The target is an S23 ribosomal protein, or possibly one domain of it. The binding site is a mostly helical surface that mixes hydrophobic patches with charged side chains.

Target sequence: MDNLLVWKKAHELTLKIYEATKDFPRDELFGLTSQMRRASTSIPCNIVEGKARGSSKEFKRFLLIARGSLEELKYQIMLSKDLNYIDEEKHDVLQEKAKEVGRLLNGLMVSVDKSGK

The binder is an antibody Fv. Its residues carry H: for the heavy chain or L: for the light chain and are numbered sequentially along each. Target residues have no prefix.

Starting design: VH: EVKLEESGGGLVQPGGSMKLSCAASGFTFRYYIFDWVRQSPEKGLEWVAEIFPFFQPDAIHYAESVKGRFTVSRDDSKSSVYLQMNSLRAEDTGIYYCSGGASDYWGQGTLVTVSA VL: QVVLTQSPGIMSASPGEKVTITCSASSSVYSMYWFQQKPGTSPKLWIYSTSALASGVPARFRGSGSGTSYSLTISRMEAEDAATYYCQQEESETITFGGGTKLEIK

Co-folded model of the target and the binder:
């Protein structure tokens, strides 16, 4: 299974999160801004690290970590809207990108299970 | 803010070669994925090639119609993407666009005409 | 590779009319992207990830679908919506576009 598409979409989401958080209040620099950037970067990083481990069992373990970070990020995107740091349009774009990453992660995990390495 | 500008198009004979350039202005260039997309009246929009950031150096993809003839490359120090086109055919005629940022940014395009 | 078939190829709509453009995929895809292009300009990303409107896209636009069947809908046609619309997908490390739908105002 080639995981490059999942990584591509996770990376693009991460760049969008950095762009969106640039306008957050300075009070959030070490709060929500830092947390969202960390959660978003964790997704592509775990995909790369899991692939580098070389076994399907280890790969799936890292993909589960990536999915956990994705769910944390989805909450933080919603919180950003509720705090009025992003508008509805930006929120919807980020959530749909996050959902796309989730679908791809789930598909990759199914493929990894079938390979049985 | 990323801005993209293509250059290097023009008239070329079949079997000839041409190199297109895409200059980006913006401080995040080296992290972005870039695509070449061409357009003709006959085929509409047709994806040509895609190149990944420096930490994915083997992630370079081509449309089947251009494989073996075209080479995409990037130079992060110059904030530029290139498309080397060899063995050009009449069906390669079109407007060539550079696209980046998950298709958020597009250049104005450069016209390539392959004609005897 | 996944072939995208758009329907119709050309259509006209009066101001205020509901417009639906379809995009059919030869195999299941995870999401669909839509581009708007007006003559003499570059394509613009219009709809992300099946249903999210790009920045500045009017709320009268809607994207929907799953699997092999996707659509772009304009609830009330405006003159400025006259353009060619392309669907686009990405599977198996390839990107493909639909053939386009030219939408004209009556």

At the start, the heavy chain covers target residues L4, W7, K8, H11, E12, L15 and K16. The light chain meets D2, L5, K8 and K9, along with a stretch from E89 to L104. Each variant is compared with the baseline, the best design so far. All structures and outcomes here are a model's predictions, plausible but untested by experiment.

## Variant 1: H:P53D

H:P53D is predicted to destabilize the complex severely. The CDR-H2 proline only grazes H11, yet with aspartate the model finds no reliable binding arrangement. Proline restricts the backbone, so it may shape the loop for its aromatic neighbours. The baseline stands.

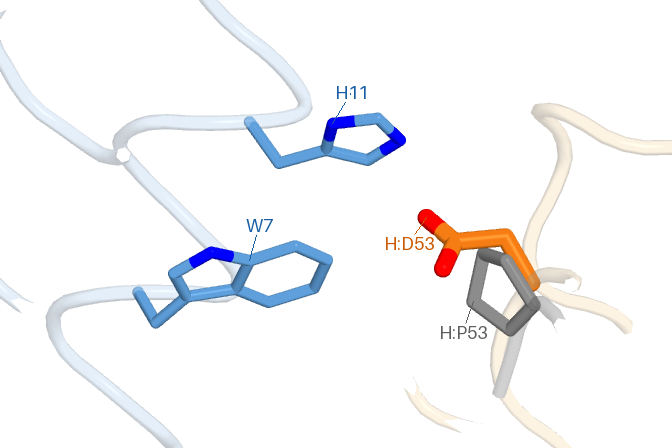
H:P53D is laid onto the earlier design's pose near W7 and H11, with the old side chain gray, the new one orange and target residues blue. In every panel, a dashed line is a polar contact in that particular model; the text follows the consensus of the predictions, so the two can differ.

## Variant 2: H:A102S

H:A102S brings a predicted gain. In CDR-H3, alanine merely rests against E12, whereas serine hydrogen-bonds to it. A small hydroxyl suits a carboxylate partner, which probably explains the benefit, even though L:S31 and L:Y48 give up contacts elsewhere. The edit joins the baseline.

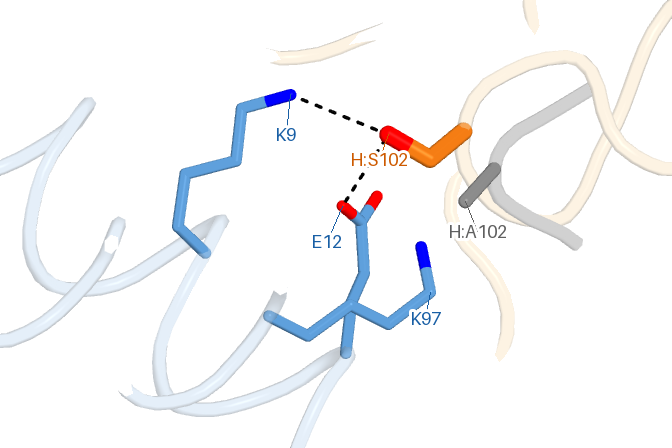
H:A102S is shown with K9, E12 and K97.

## Variant 3: L:Y30I and L:Y48F

With L:Y30I and L:Y48F, the design is a far better predicted binder. Isoleucine in CDR-L1 keeps tyrosine's packing against the hydrophobic M1 and L104. In the framework, L:Y48 touches E96, while phenylalanine spans V93, E96 and K97, plausibly lying along their nonpolar carbons. Elsewhere, H:Y32 gains a hydrogen bond to E19, and L:S49 switches its bond from E100 to R103. The credit cannot be divided, and both edits are carried forward.

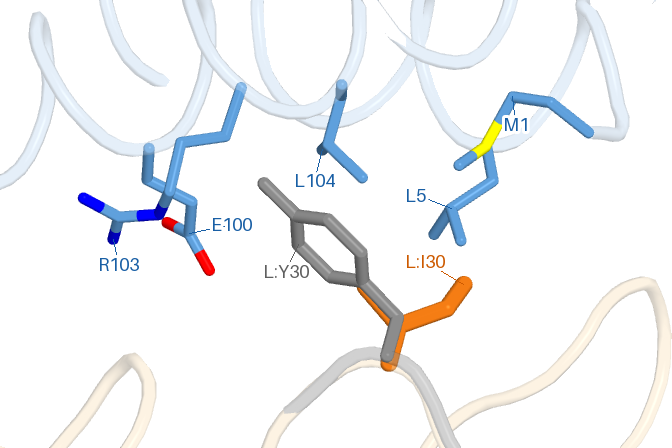
L:Y30I is shown with M1, L5, E100, R103 and L104.

## Variant 4: H:I33Y and H:F52E

Combining H:I33Y with H:F52E gives a large predicted loss. Tyrosine extends the CDR-H1 contact from K8 to W7 and H11. In CDR-H2, however, phenylalanine lies against L4, W7 and K8, and glutamate only brushes L4. Replacing a ring with a charge on this greasy patch is a likely cause, though the bulkier tyrosine may contribute. Neither edit is kept.

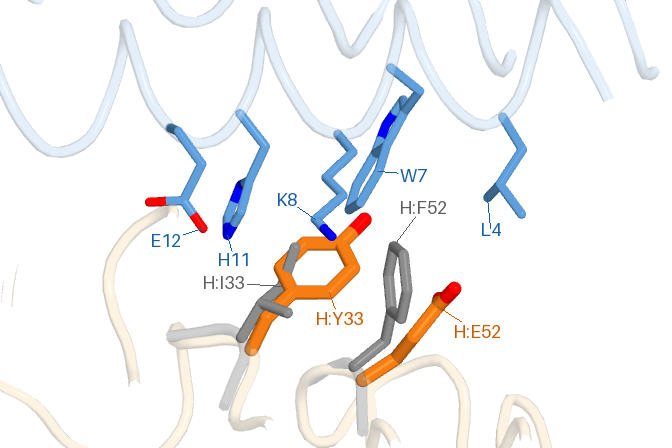
H:I33Y and H:F52E are shown with L4, W7, K8, H11 and E12.

## Variant 5: H:Q56M and L:E93D

The pair H:Q56M and L:E93D is predicted to stabilize the complex. Methionine in CDR-H2 sits against W7 as glutamine does, and its less polar side chain may suit the indole ring better. Neither acid at CDR-L3 position 93 holds a lasting target contact. H:S102 adds packing against E12, while H:F55 loses H11. Neither edit is tested alone, and both enter the baseline.

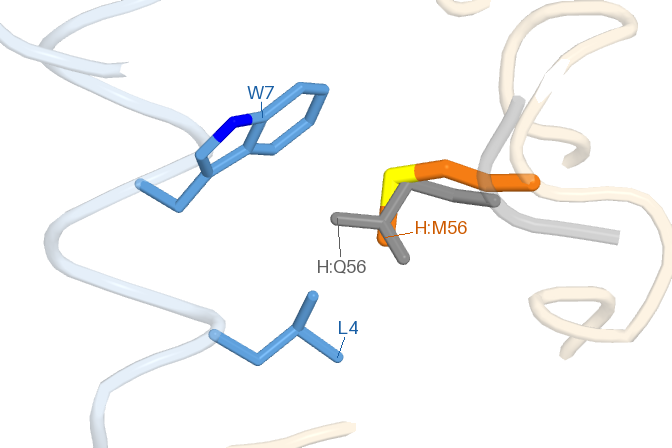
H:Q56M is shown with L4 and W7.

## Variant 6: H:S102A and L:F48Y

Reverting two positions with H:S102A and L:F48Y makes the design much less likely to bind, by the model. Alanine still touches E12 but cannot hydrogen-bond to it, undoing the change that helps in variant 2. Tyrosine keeps phenylalanine's partners, so the contacts reveal no cost of its hydroxyl. L:I30 also loses M1. The baseline is retained.

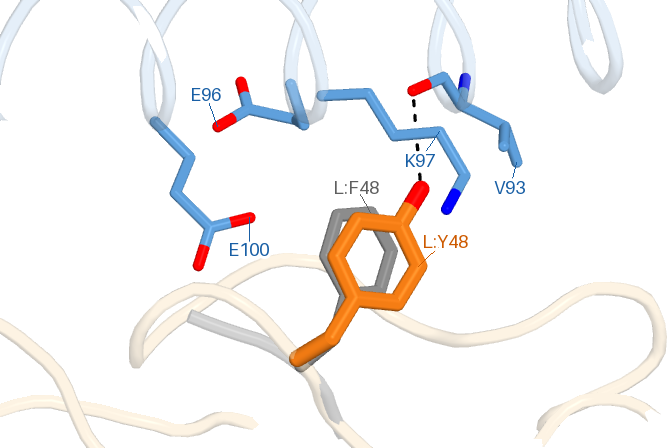
L:F48Y is shown with V93, E96, K97 and E100.

## Variant 7: H:G101S

H:G101S leaves predicted binding about the same. The CDR-H3 glycine skims K16, and serine skims both E12 and K16. Neighbouring H:S102 trades its packing against E12 for a backbone hydrogen bond. A small side chain seems to fit without adding much, and the edit is not adopted.

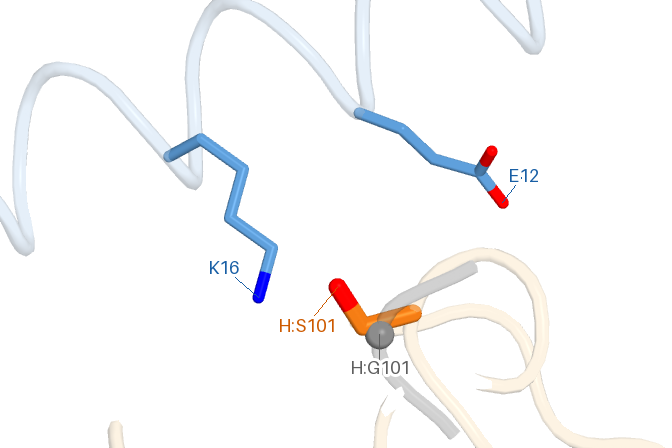
H:G101S is shown with E12 and K16.

## Variant 8: H:G101T and L:F48H

Together, H:G101T and L:F48H yield a poorer predicted binder. Threonine makes only a glancing contact with E12. Histidine, smaller and more polar than phenylalanine, keeps V93 but loses E96 and K97. The baseline's hydrogen bonds from H:Y105 in CDR-H3 to K16 and E19 also vanish, and new CDR-L1 contacts with E100 and R103 apparently fail to compensate. Both edits are dropped.

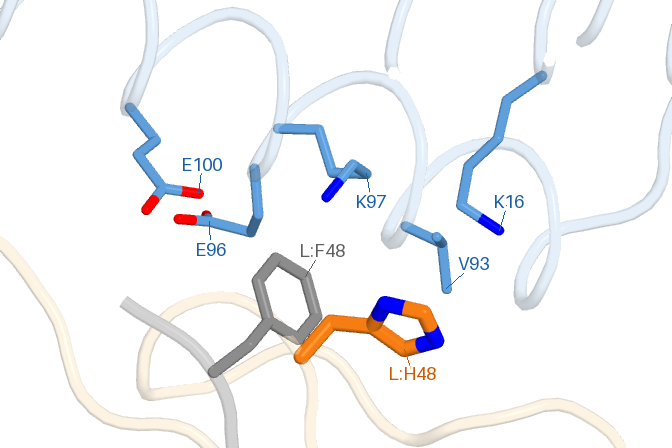
L:F48H is shown with K16, V93, E96, K97 and E100.

## Variant 9: H:F52Y and L:F48Y

The variant carrying H:F52Y and L:F48Y is far inferior by the score. H:Y52 keeps L4, W7 and K8, while L:Y48 holds V93 and K97 but loses E96. L:I30 leaves M1, and L:S92 loses a hydrogen bond to D2. Each edit adds a hydroxyl that may be costly to bury without a partner, though either could be responsible. The baseline is unchanged.

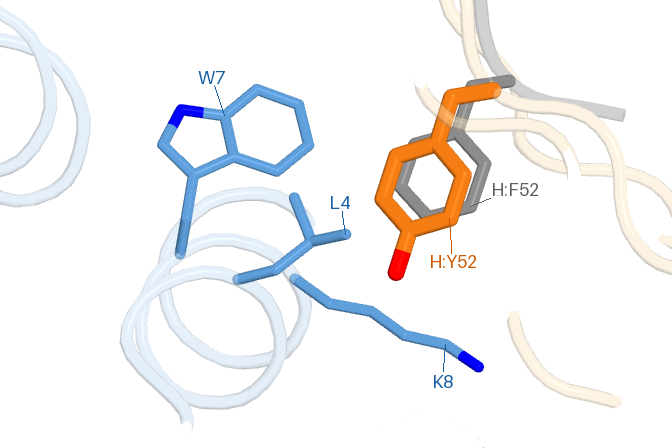
H:F52Y is shown with L4, W7 and K8.

## Variant 10: H:D104E and L:F48M

A predicted loss follows from H:D104E with L:F48M. The longer acid preserves the CDR-H3 salt bridge to K16. Methionine reaches only V93, suggesting that a flexible chain covers this helix less well than a flat ring. H:Y105 also loses its bonds to K16 and E19, which could reflect either edit. Neither is carried forward.

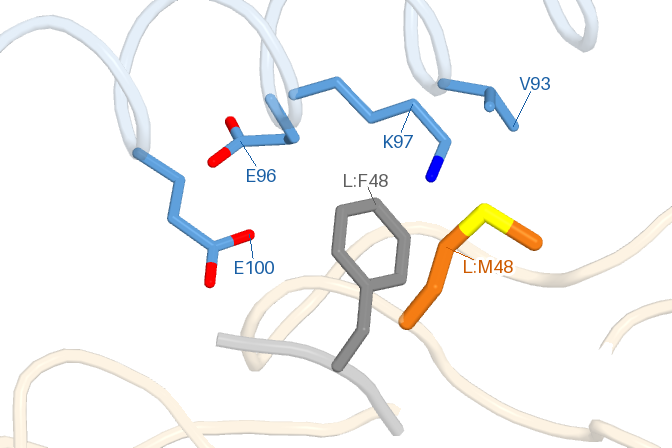
L:F48M is shown with V93, E96, K97 and E100.

## Variant 11: L:A52K

L:A52K is predicted to destabilize the complex strongly. Lysine in CDR-L2 might seem a good match for E96, but it only rests there, as alanine does, with no salt bridge. Meanwhile L:F48 loses K97, and H:Y105 loses its hydrogen bonds. The long side chain may nudge the binder out of position, and alanine stays.

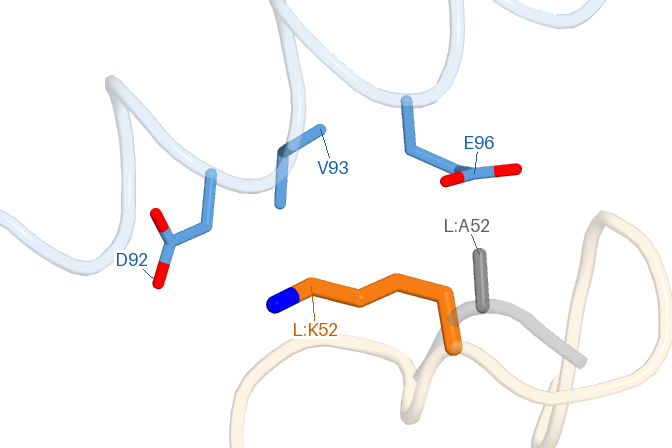
L:A52K is shown with D92, V93 and E96.

## Variant 12: L:E91L

With L:E91L, the prediction is essentially unchanged. Glutamate and leucine alike scarcely reach L5 from CDR-L3, so exchanging a charge for a hydrophobic group probably has little to act on. The baseline keeps glutamate.

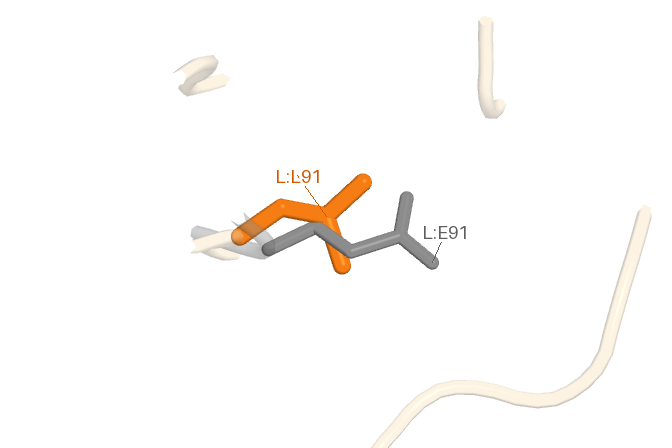
L:E91L is shown with no target residue close enough to draw.

## Variant 13: H:F55L and L:E91S

H:F55L with L:E91S produces no clear predicted gain or loss. Leucine gives up phenylalanine's contact with W7, and serine remains marginal to L5. H:A59 picks up L4, which may offset this and smaller changes at E12 and D2. The ring at H:55 appears dispensable in this combination, but the baseline holds.

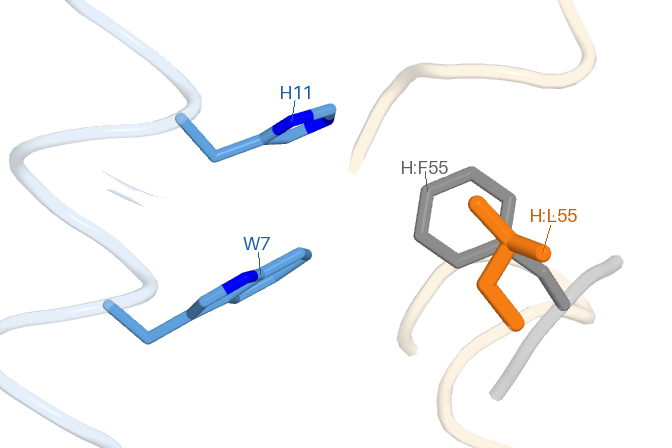
H:F55L is shown with W7 and H11.

## Variant 14: H:D104G and L:F48W

H:D104G plus L:F48W makes a much poorer predicted binder. Glycine abolishes the salt bridge to K16, and H:Y105 loses its bonds to K16 and E19. Tryptophan retains V93, E96 and K97. The lost polar network is the more visible explanation, although the larger ring cannot be cleared. Both edits are discarded.

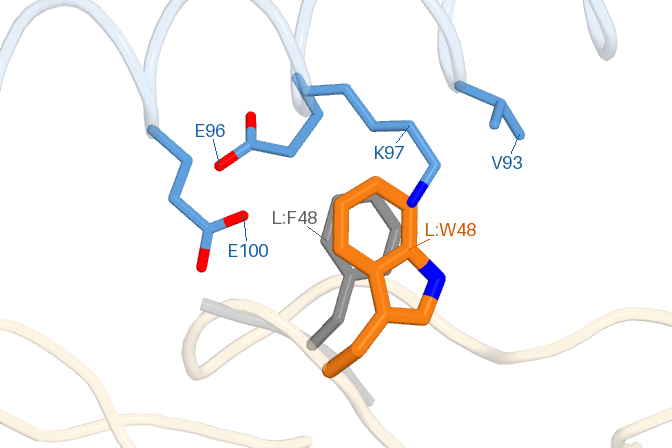
L:F48W is shown with V93, E96, K97 and E100.

## Variant 15: H:Y32H and L:Y33H

With H:Y32H and L:Y33H, the design is less likely to bind, by the model. In CDR-H1, histidine keeps L15 but loses the hydrogen bond to E19. In CDR-L1, it forfeits the bonds to K9 and E100, and L:E90 ends up near the like-charged E100. Histidine probably lacks the reach of tyrosine's hydroxyl. Both tyrosines remain.

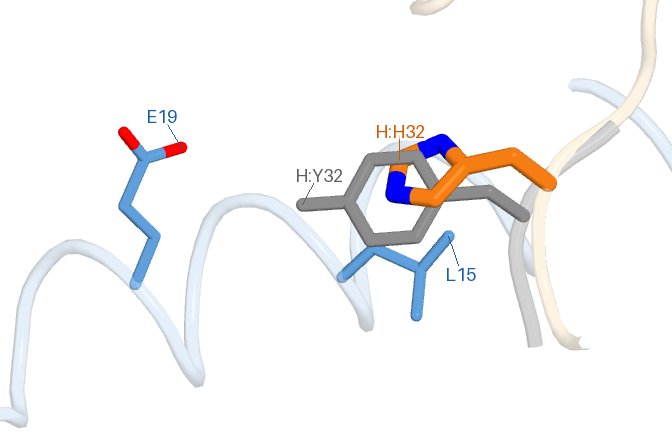
H:Y32H is shown with L15 and E19.

## What the target wants

The best design is variant 5, carrying H:Q56M, H:A102S, L:Y30I, L:Y48F and L:E93D. It is a far better predicted binder than the start, with a confidently modelled interface.

Final design: VH: EVKLEESGGGLVQPGGSMKLSCAASGFTFRYYIFDWVRQSPEKGLEWVAEIFPFFMPDAIHYAESVKGRFTVSRDDSKSSVYLQMNSLRAEDTGIYYCSGGSSDYWGQGTLVTVSA VL: QVVLTQSPGIMSASPGEKVTITCSASSSVISMYWFQQKPGTSPKLWIFSTSALASGVPARFRGSGSGTSYSLTISRMEAEDAATYYCQQEESDTITFGGGTKLEIK

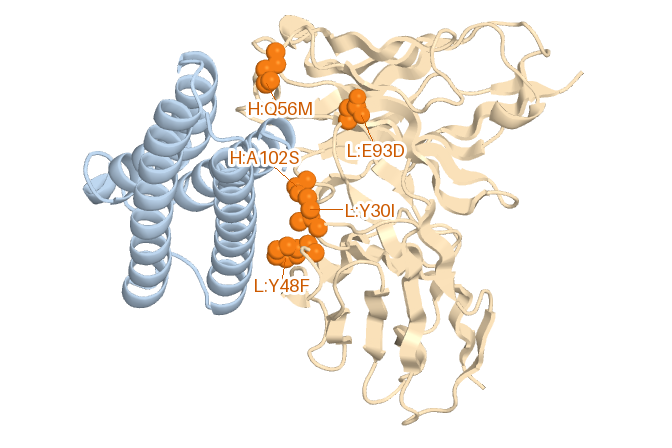
The whole final complex is shown with the target pale blue, the binder pale orange and side chains that differ from the start as orange spheres.

The predictions favor nonpolar side chains on the hydrophobic patches: H:F52 and H:M56 around W7, L:I30 against M1 and L104, and L:F48 across V93, E96 and K97. Every variant replacing L:F48 fares worse, though always alongside another edit.

At charged residues, they favor polar partners of suitable reach: H:S102 for E12, H:D104 for K16, H:Y32 and H:Y105 for E19, and L:Y33 for K9 and E100. The salt bridges from H:E50 to K8 and from L:E90 to K8 and K9 are present in both the starting and final designs, but go untested.

H:55, H:101 and L:91 appear to tolerate some change. The predictions argue against aspartate in place of H:P53 and lysine in place of L:A52. Less directly, they disfavor a charge or hydroxyl at H:52, removing the acid at H:104, and shortening the hydrogen-bonding tyrosines.